The starting design is a helical minibinder of 63 residues that finds no reliable placement on its target, a SecDF P1 head subdomain-containing protein from Enterobacteriaceae.

Target sequence: MFLRAVFSIAMLIPVHAWADKGDFTFQIADSVNAIPSACVASLEYSPKDEFDSENVFLSLNSECAKPLTQLTRQNIGKTAIIFYRGNALSPVVITSALGITFRISSKQIPRVILLQMLNDYGVTLKVNG

Starting binder: SEEEAREFFKRLRKQFLKYASEDAYKEFLRDIAFDFEQGDIESLEELRENFKKVIEKLKKEAQ

A model of the two together, with the target as the first chain:
Amino acid sequence: MFLRAVFSIAMLIPVHAWADKGDFTFQIADSVNAIPSACVASLEYSPKDEFDSENVFLSLNSECAKPLTQLTRQNIGKTAIIFYRGNALSPVVITSALGITFRISSKQIPRVILLQMLNDYGVTLKVNG
Amino acid sequence: SEEEAREFFKRLRKQFLKYASEDAYKEFLRDIAFDFEQGDIESLEELRENFKKVIEKLKKEAQ
């Protein structure tokens, strides 16, 4: 497992360029909370529909979700910013304590970042539309 | 009842648009709908309480 770090130059381990999933970060005010890719149980994409809604749905492992649930419960009404690989996605107003699965509006996500995210997580794009 | 819910959302929209855009309201509604589907909001009473906090924050940001 560790041999690729040697081959791939100064990378930590096993860097599998074709297998790399990116991390998310959830920021509320001064609180920054990492969501490592290992915490993402699934990522789904819903293309723009007839109601002008375009979304990514992120499901987390339950142990990873607990800190976010507590954080969001304490910050209802505040704005959060979610990042992917350090790129800001969309700000969102916290409407309730987050459960294990939550919605990220993708209409305003730069297309390059969205496509990178979907490709990194192996999400097949729907072509209908 | 359905009529009570309809009146609630009429008032909610009117209050929200005092401080934010129509597009922001549509995104807010989508979040609410998703939260109900996931069981993260279980009643209109819970939504009413959360909405008070959202409006308070929007008022402060508008100053």

All structures and outcomes here are computed predictions, untested by experiment. Each variant alters the baseline, meaning the best binder so far, and its substitutions carry forward only if it becomes the new baseline.

## Variant 1

What does p.Glu61Arg, a charge reversal in helix 3, do?

Result: Predicted affinity is lower. Neither version docks reliably, so contacts cannot explain the drop.

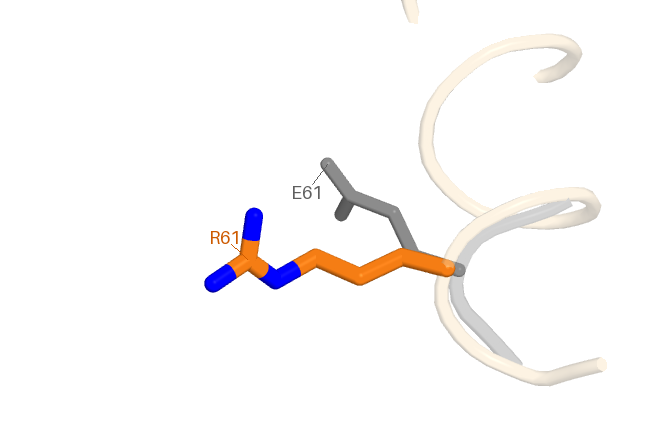
p.Glu61Arg is shown with the old binder overlaid on the new pose, the old side chain gray and the new orange; target residues, elsewhere blue, are too distant to appear. Dashes in these pictures mark polar contacts in a single prediction; the text follows the consensus of the predictions, so the two can differ.

## Variant 2

How does the loop substitution p.Asp40Gln fare?

Result: The modelled interaction gets stronger, and this becomes the baseline. The binder now has a defined pose, with Gln40 against target Gly99. A neutral amide may suit this target loop better than a negative charge.

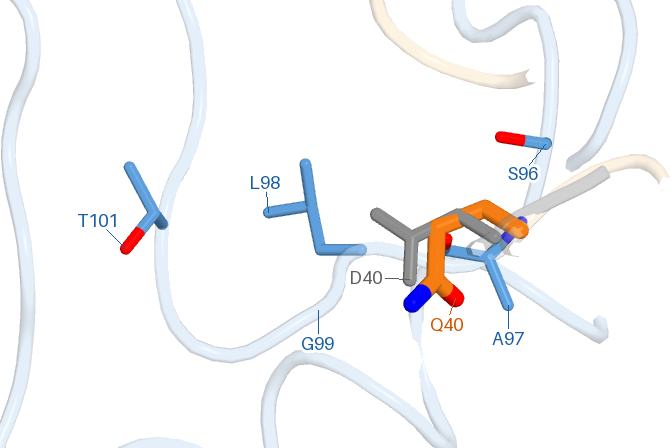
p.Asp40Gln is shown with target Ser96 to Gly99 and Thr101.

## Variant 3

What follows from p.Asp23Glu + p.Lys57Gln, in helices 2 and 3?

Result: Predicted affinity is much higher, and both substitutions join the baseline. Asp23 has no lasting contact, whereas the longer Glu23 forms a salt bridge with target Lys107, despite lying near the target's acidic Asp52. Gln57, like the lysine, rests on target Gly77 and Lys78. Binder Gln40 also gains hydrogen bonds to target Ser96 and the Ala97 backbone, plus packing against Leu98. Neither substitution can be credited alone.

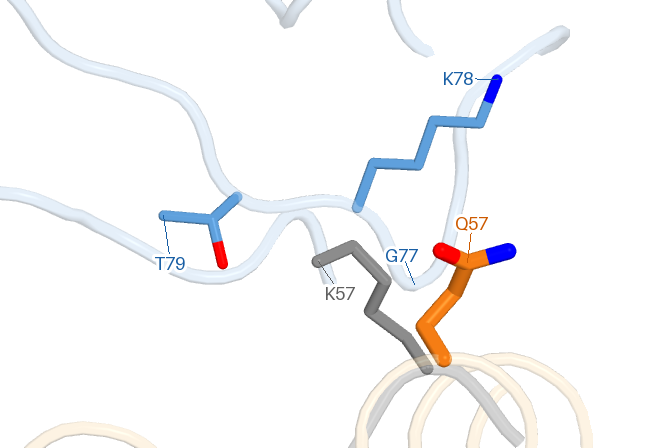
p.Lys57Gln is shown with target Gly77, Lys78 and Thr79.

## Variant 4

What is the effect of p.Lys53Ile in helix 3?

Result: The modelled interaction gets much weaker. Both side chains lie against target Ile76, but binder Gln40 loses its contacts with target Ser96, Ala97 and Leu98. The branched, hydrophobic isoleucine may shift how the binder sits.

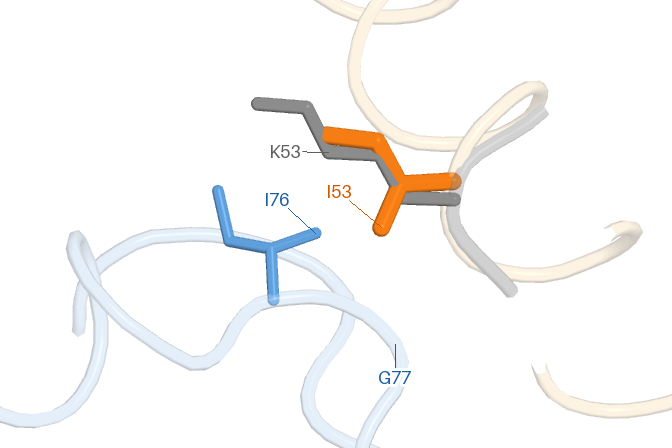
p.Lys53Ile is shown with target Ile76 and Gly77.

## Variant 5

How does p.Phe34Gly + p.Glu61Ile, in helices 2 and 3, compare?

Result: Predicted affinity is far lower, and the pose becomes uncertain. Baseline Phe34 nestles against target Phe57, Thr101, Phe102 and Arg103, while Glu61 only grazes target Thr79. Trading the ring for flexible glycine is the likelier cause, though it is not tested alone.

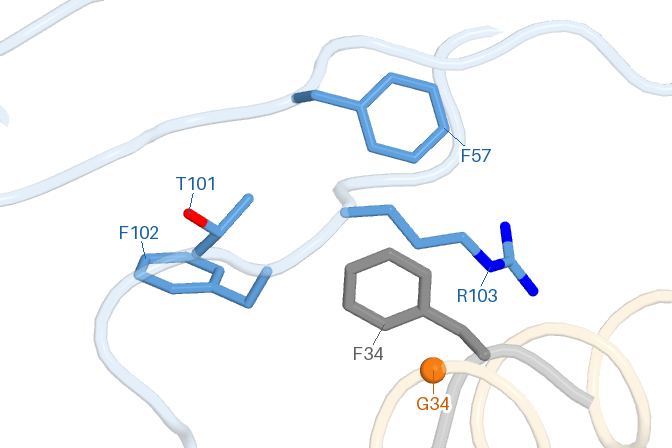
p.Phe34Gly is shown with target Phe57 and Thr101 to Arg103.

## Variant 6

What happens with p.Glu23Gln + p.Arg30Tyr in helix 2?

Result: The modelled interaction weakens sharply. Neutral Gln23 gives up the salt bridge and merely brushes target Lys107. Tyr30 keeps the arginine's packing against target Ser53 and Arg103 but lacks its hydrogen bonds to the backbone of Phe51 and Asp52. Either loss could contribute.

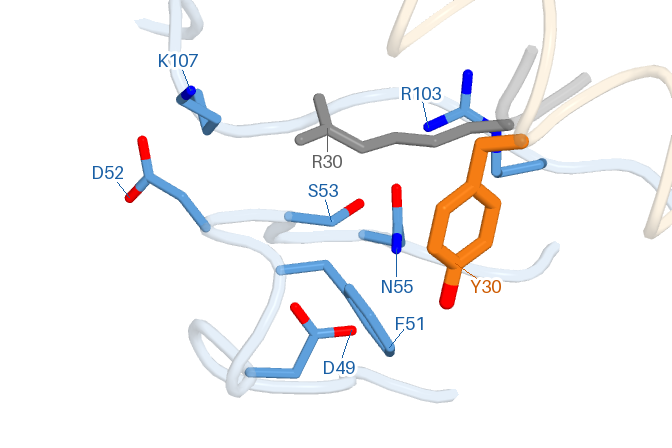
p.Arg30Tyr is shown with target residues including Phe51, Asp52, Ser53 and Arg103.

## Variant 7

Where does p.Asp31Phe, in helix 2, leave the design?

Result: Predicted affinity is much lower. The salt bridge from Asp31 to target Arg103 is removed, and no dependable pose remains. A bulky nonpolar ring probably fits poorly at this polar contact.

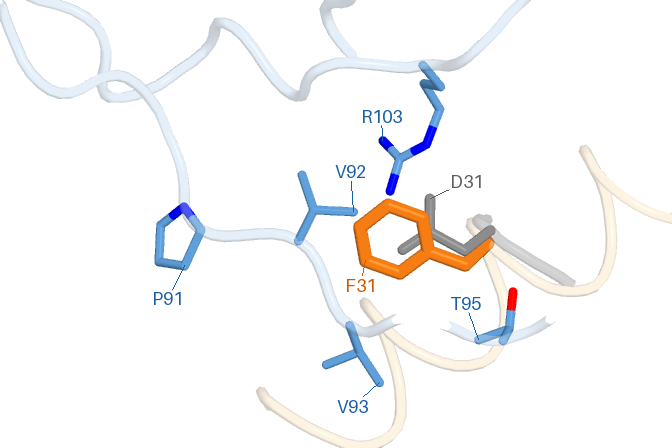
p.Asp31Phe is shown with target Pro91 to Val93, Thr95 and Arg103.

## Variant 8

What comes of p.Phe34Lys + p.Gln38Arg in helix 2?

Result: The modelled interaction gets far weaker, and the binder cannot be placed with confidence. Lysine replaces the ring that meets target Phe57 and its neighbours, while arginine replaces a glutamine that only skims target Thr101. Lost aromatic packing and added positive charge near target Arg103 are both plausible causes.

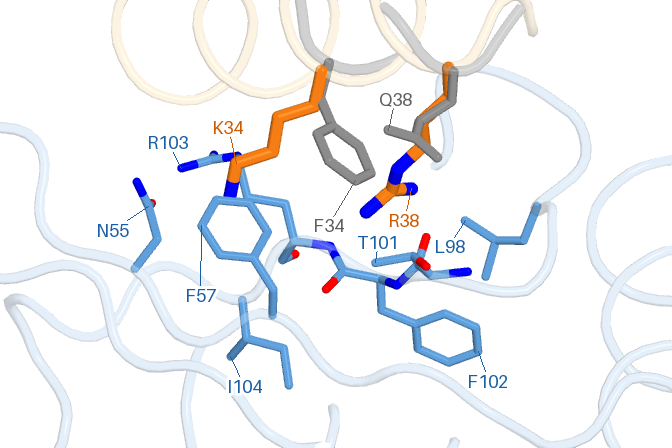
p.Phe34Lys + p.Gln38Arg is overlaid on the baseline pose, with target residues including Phe57, Thr101 and Arg103.

## Variant 9

How does the loop substitution p.Gln40Ser compare?

Result: Predicted affinity is about the same, and the baseline keeps Gln40. Glutamine hydrogen-bonds to target Ser96 and the backbone of Ala97 and Gly99, whereas serine makes only glancing contact with them. Those bonds seem dispensable, so the earlier gain here may owe more to removing aspartate.

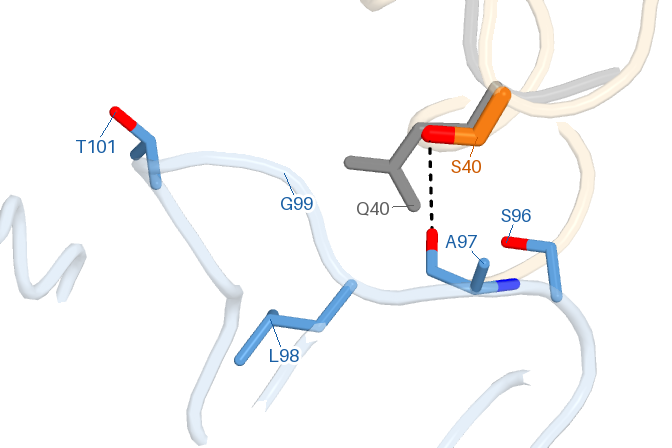
p.Gln40Ser is shown with target Ser96 to Gly99 and Thr101.

## Variant 10

What does p.Arg30Gln + p.Lys53Met do across helices 2 and 3?

Result: The pair makes the modelled interaction much weaker. Gln30 hydrogen-bonds to target Ser53 and Arg103 in place of the Phe51 and Asp52 backbone. Met53 still meets target Ile76, but binder Gln40 loses part of its hold on the target loop. Both substitutions echo earlier losses at these positions, and their effects cannot be separated.

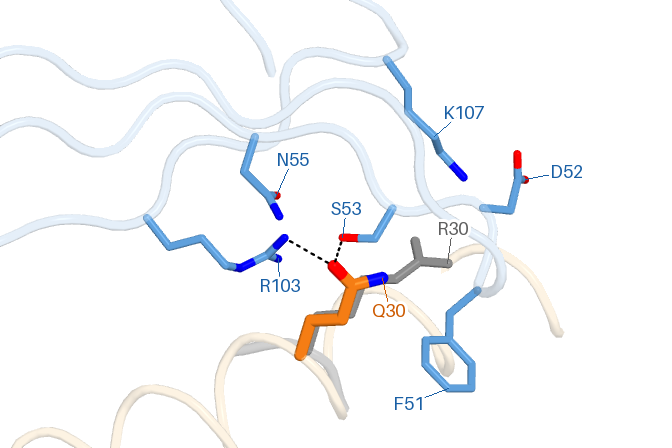
p.Arg30Gln is shown with target residues including Phe51, Asp52, Ser53 and Arg103.

## Variant 11

How does p.Asn50Leu in helix 3 fare?

Result: Predicted affinity is far lower. Asn50 leans on target Ile76 and hydrogen-bonds to the Thr95 backbone. Leucine packs against target Thr95 but has no polar side-chain group to make that bond, which may explain the drop. Binder Gln40 also loses its bond to target Ser96.

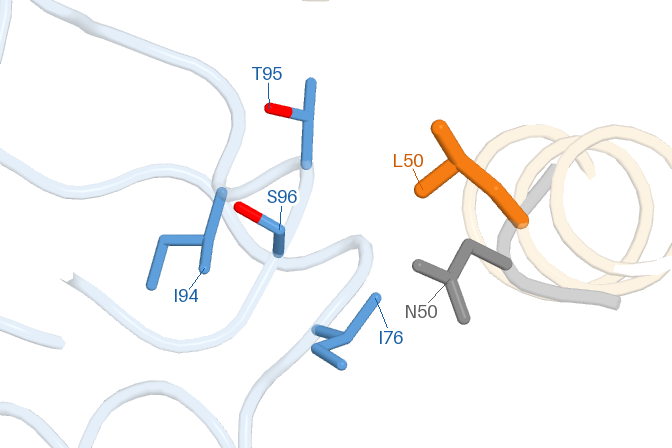
p.Asn50Leu is shown with target Ile76 and Ile94 to Ser96.

## Variant 12

What follows from p.Phe34Gly + p.Asn50Thr, in helices 2 and 3?

Result: A much weaker modelled interaction follows, with no settled pose. The binder loses both the ring that meets target Phe57 and the amide that bonds to target Thr95, so threonine's own effect is unknown.

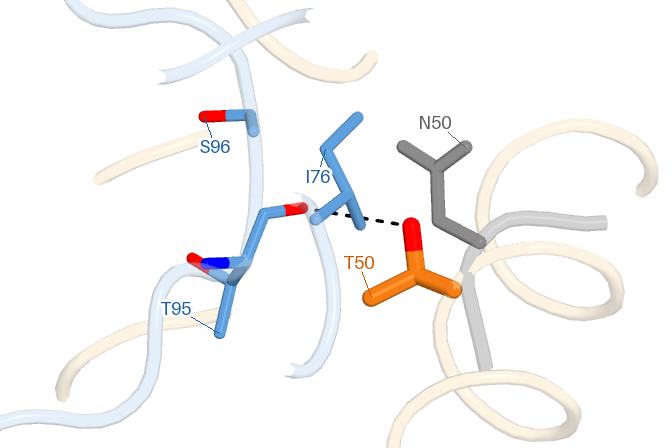
p.Asn50Thr is shown with target Ile76, Thr95 and Ser96.

## Variant 13

What is the effect of p.Asp31Gln in helix 2?

Result: Predicted affinity is higher, making this the new baseline. Gln31 trades the salt bridge with target Arg103 for a hydrogen bond and adds packing against target Thr95. Given the phenylalanine outcome, the site appears to favor extra reach in a side chain that stays polar.

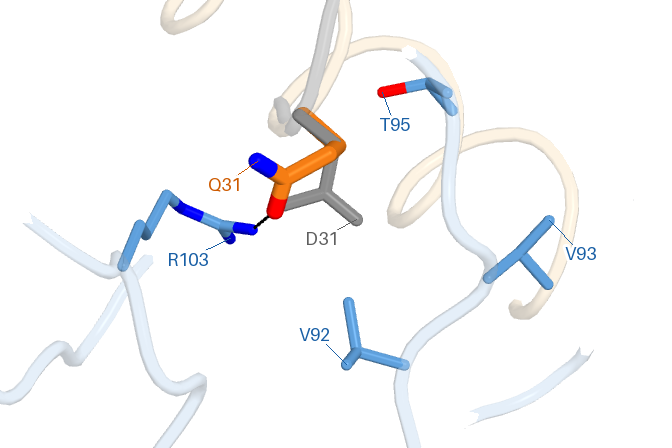
p.Asp31Gln is shown with target Val92, Val93, Thr95 and Arg103.

## Variant 14

What happens with p.Asn50Pro in helix 3?

Result: The modelled interaction gets weaker. Proline retains contact with target Ile76 but, like leucine, loses the hydrogen bond to the Thr95 backbone, again suggesting that this bond matters. Proline may also strain the helix.

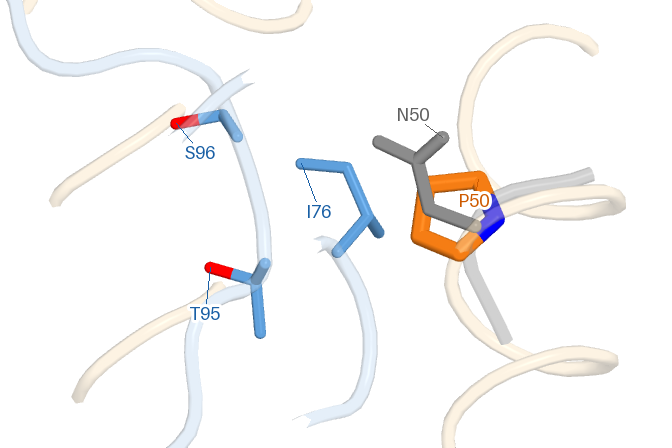
p.Asn50Pro is shown with target Ile76, Thr95 and Ser96.

## Variant 15

What does p.Arg48Glu, a charge reversal in helix 3, do?

Result: Predicted affinity is essentially unchanged, and Arg48 stays. Neither side chain engages the target consistently, which probably explains the tolerance.

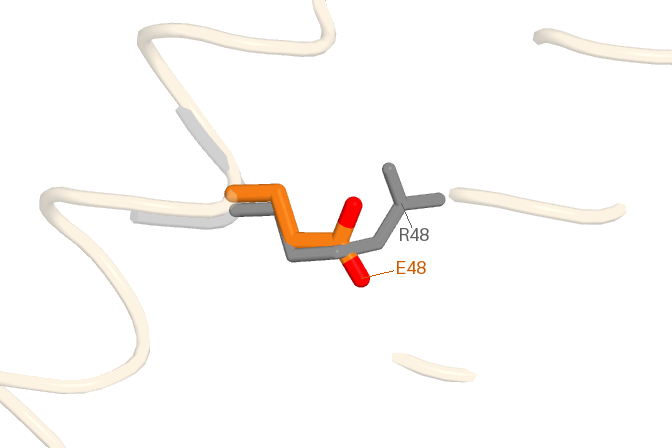
p.Arg48Glu is shown with no target residue near enough to draw.

## Variant 16

How does p.Lys53Ser in helix 3 compare?

Result: The modelled interaction holds about steady, and the baseline keeps lysine. Serine also rests against target Ile76. Neither length nor positive charge seems necessary here, and a small polar residue is better tolerated than isoleucine.

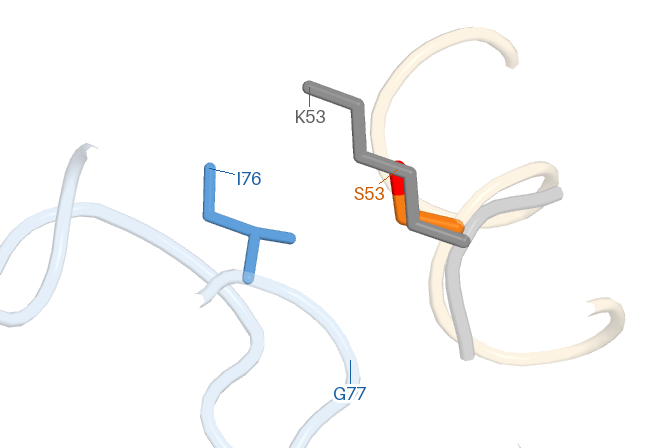
p.Lys53Ser is shown with target Ile76 and Gly77.

## Variant 17

Where does p.Glu27Thr, in helix 2, leave the design?

Result: Predicted affinity is lower. Glu27 forms a salt bridge with target Arg103, which the short, neutral threonine scarcely reaches. The bridge from binder Glu23 to target Lys107 also disappears, so Glu27 may help position this end of the helix.

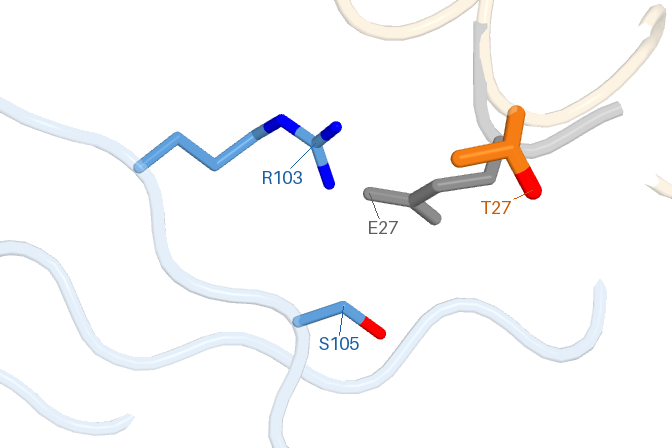
p.Glu27Thr is shown with target Arg103 and Ser105.

## Variant 18

What comes of p.Asp35Tyr + p.Gln57Tyr, in helices 2 and 3?

Result: The modelled interaction weakens greatly. Asp35 hydrogen-bonds to target Thr95 and Ser96, whereas Tyr35 only packs against them and Leu98. Tyr57 keeps the contacts with target Gly77 and Lys78. Binder Gln31 and Gln40 also rearrange their contacts, suggesting crowding around position 35, although neither tyrosine is tested alone.

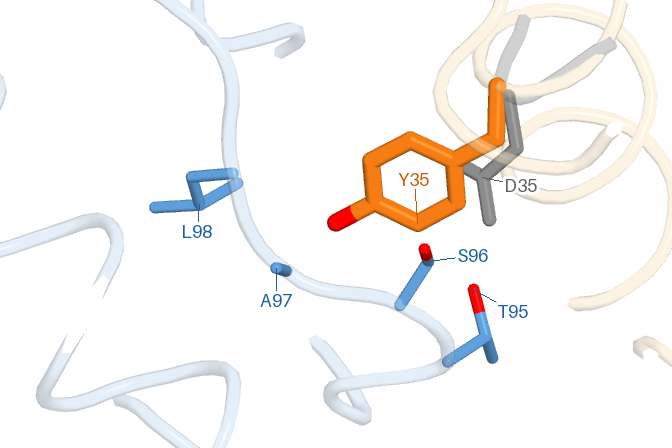
p.Asp35Tyr is shown with target Thr95 to Leu98.

## The final design

The best design is variant 13, which carries p.Asp23Glu + p.Asp31Gln + p.Asp40Gln + p.Lys57Gln. Its predicted affinity is far higher than the starting design's, and its interface is confidently modelled.

Final sequence: SEEEAREFFKRLRKQFLKYASEEAYKEFLRQIAFDFEQGQIESLEELRENFKKVIEQLKKEAQ

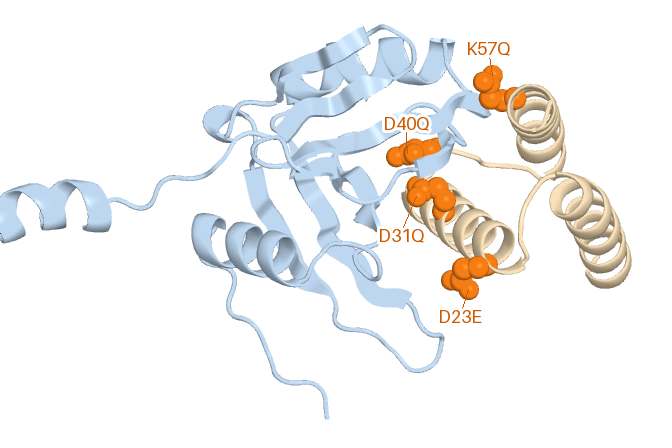
The whole complex is shown with the target pale blue, the binder pale orange and side chains that differ from the start as orange spheres.

## What this target wants

Along binder helix 2, the predictions favor glutamates at 23 and 27 facing target Lys107 and Arg103, arginine at 30 bonding to the target backbone, and glutamine at 31 spanning target Thr95 and Arg103. They also favor keeping aromatic Phe34 against target Phe57, and Asp35 bonded to target Thr95 and Ser96. The evidence for positions 23, 30, 34 and 35 comes only from paired substitutions.

In the binder loop, a neutral polar residue suits position 40. In helix 3, the predictions favor asparagine at 50 and accept lysine or serine at 53, both beside target Ile76, while Val54 and Gln57 cover target Gly77. They argue against removing the ring at 34 or the acid at 27, placing proline at 50, and putting bulky hydrophobic side chains at the polar positions 31, 50 and 53.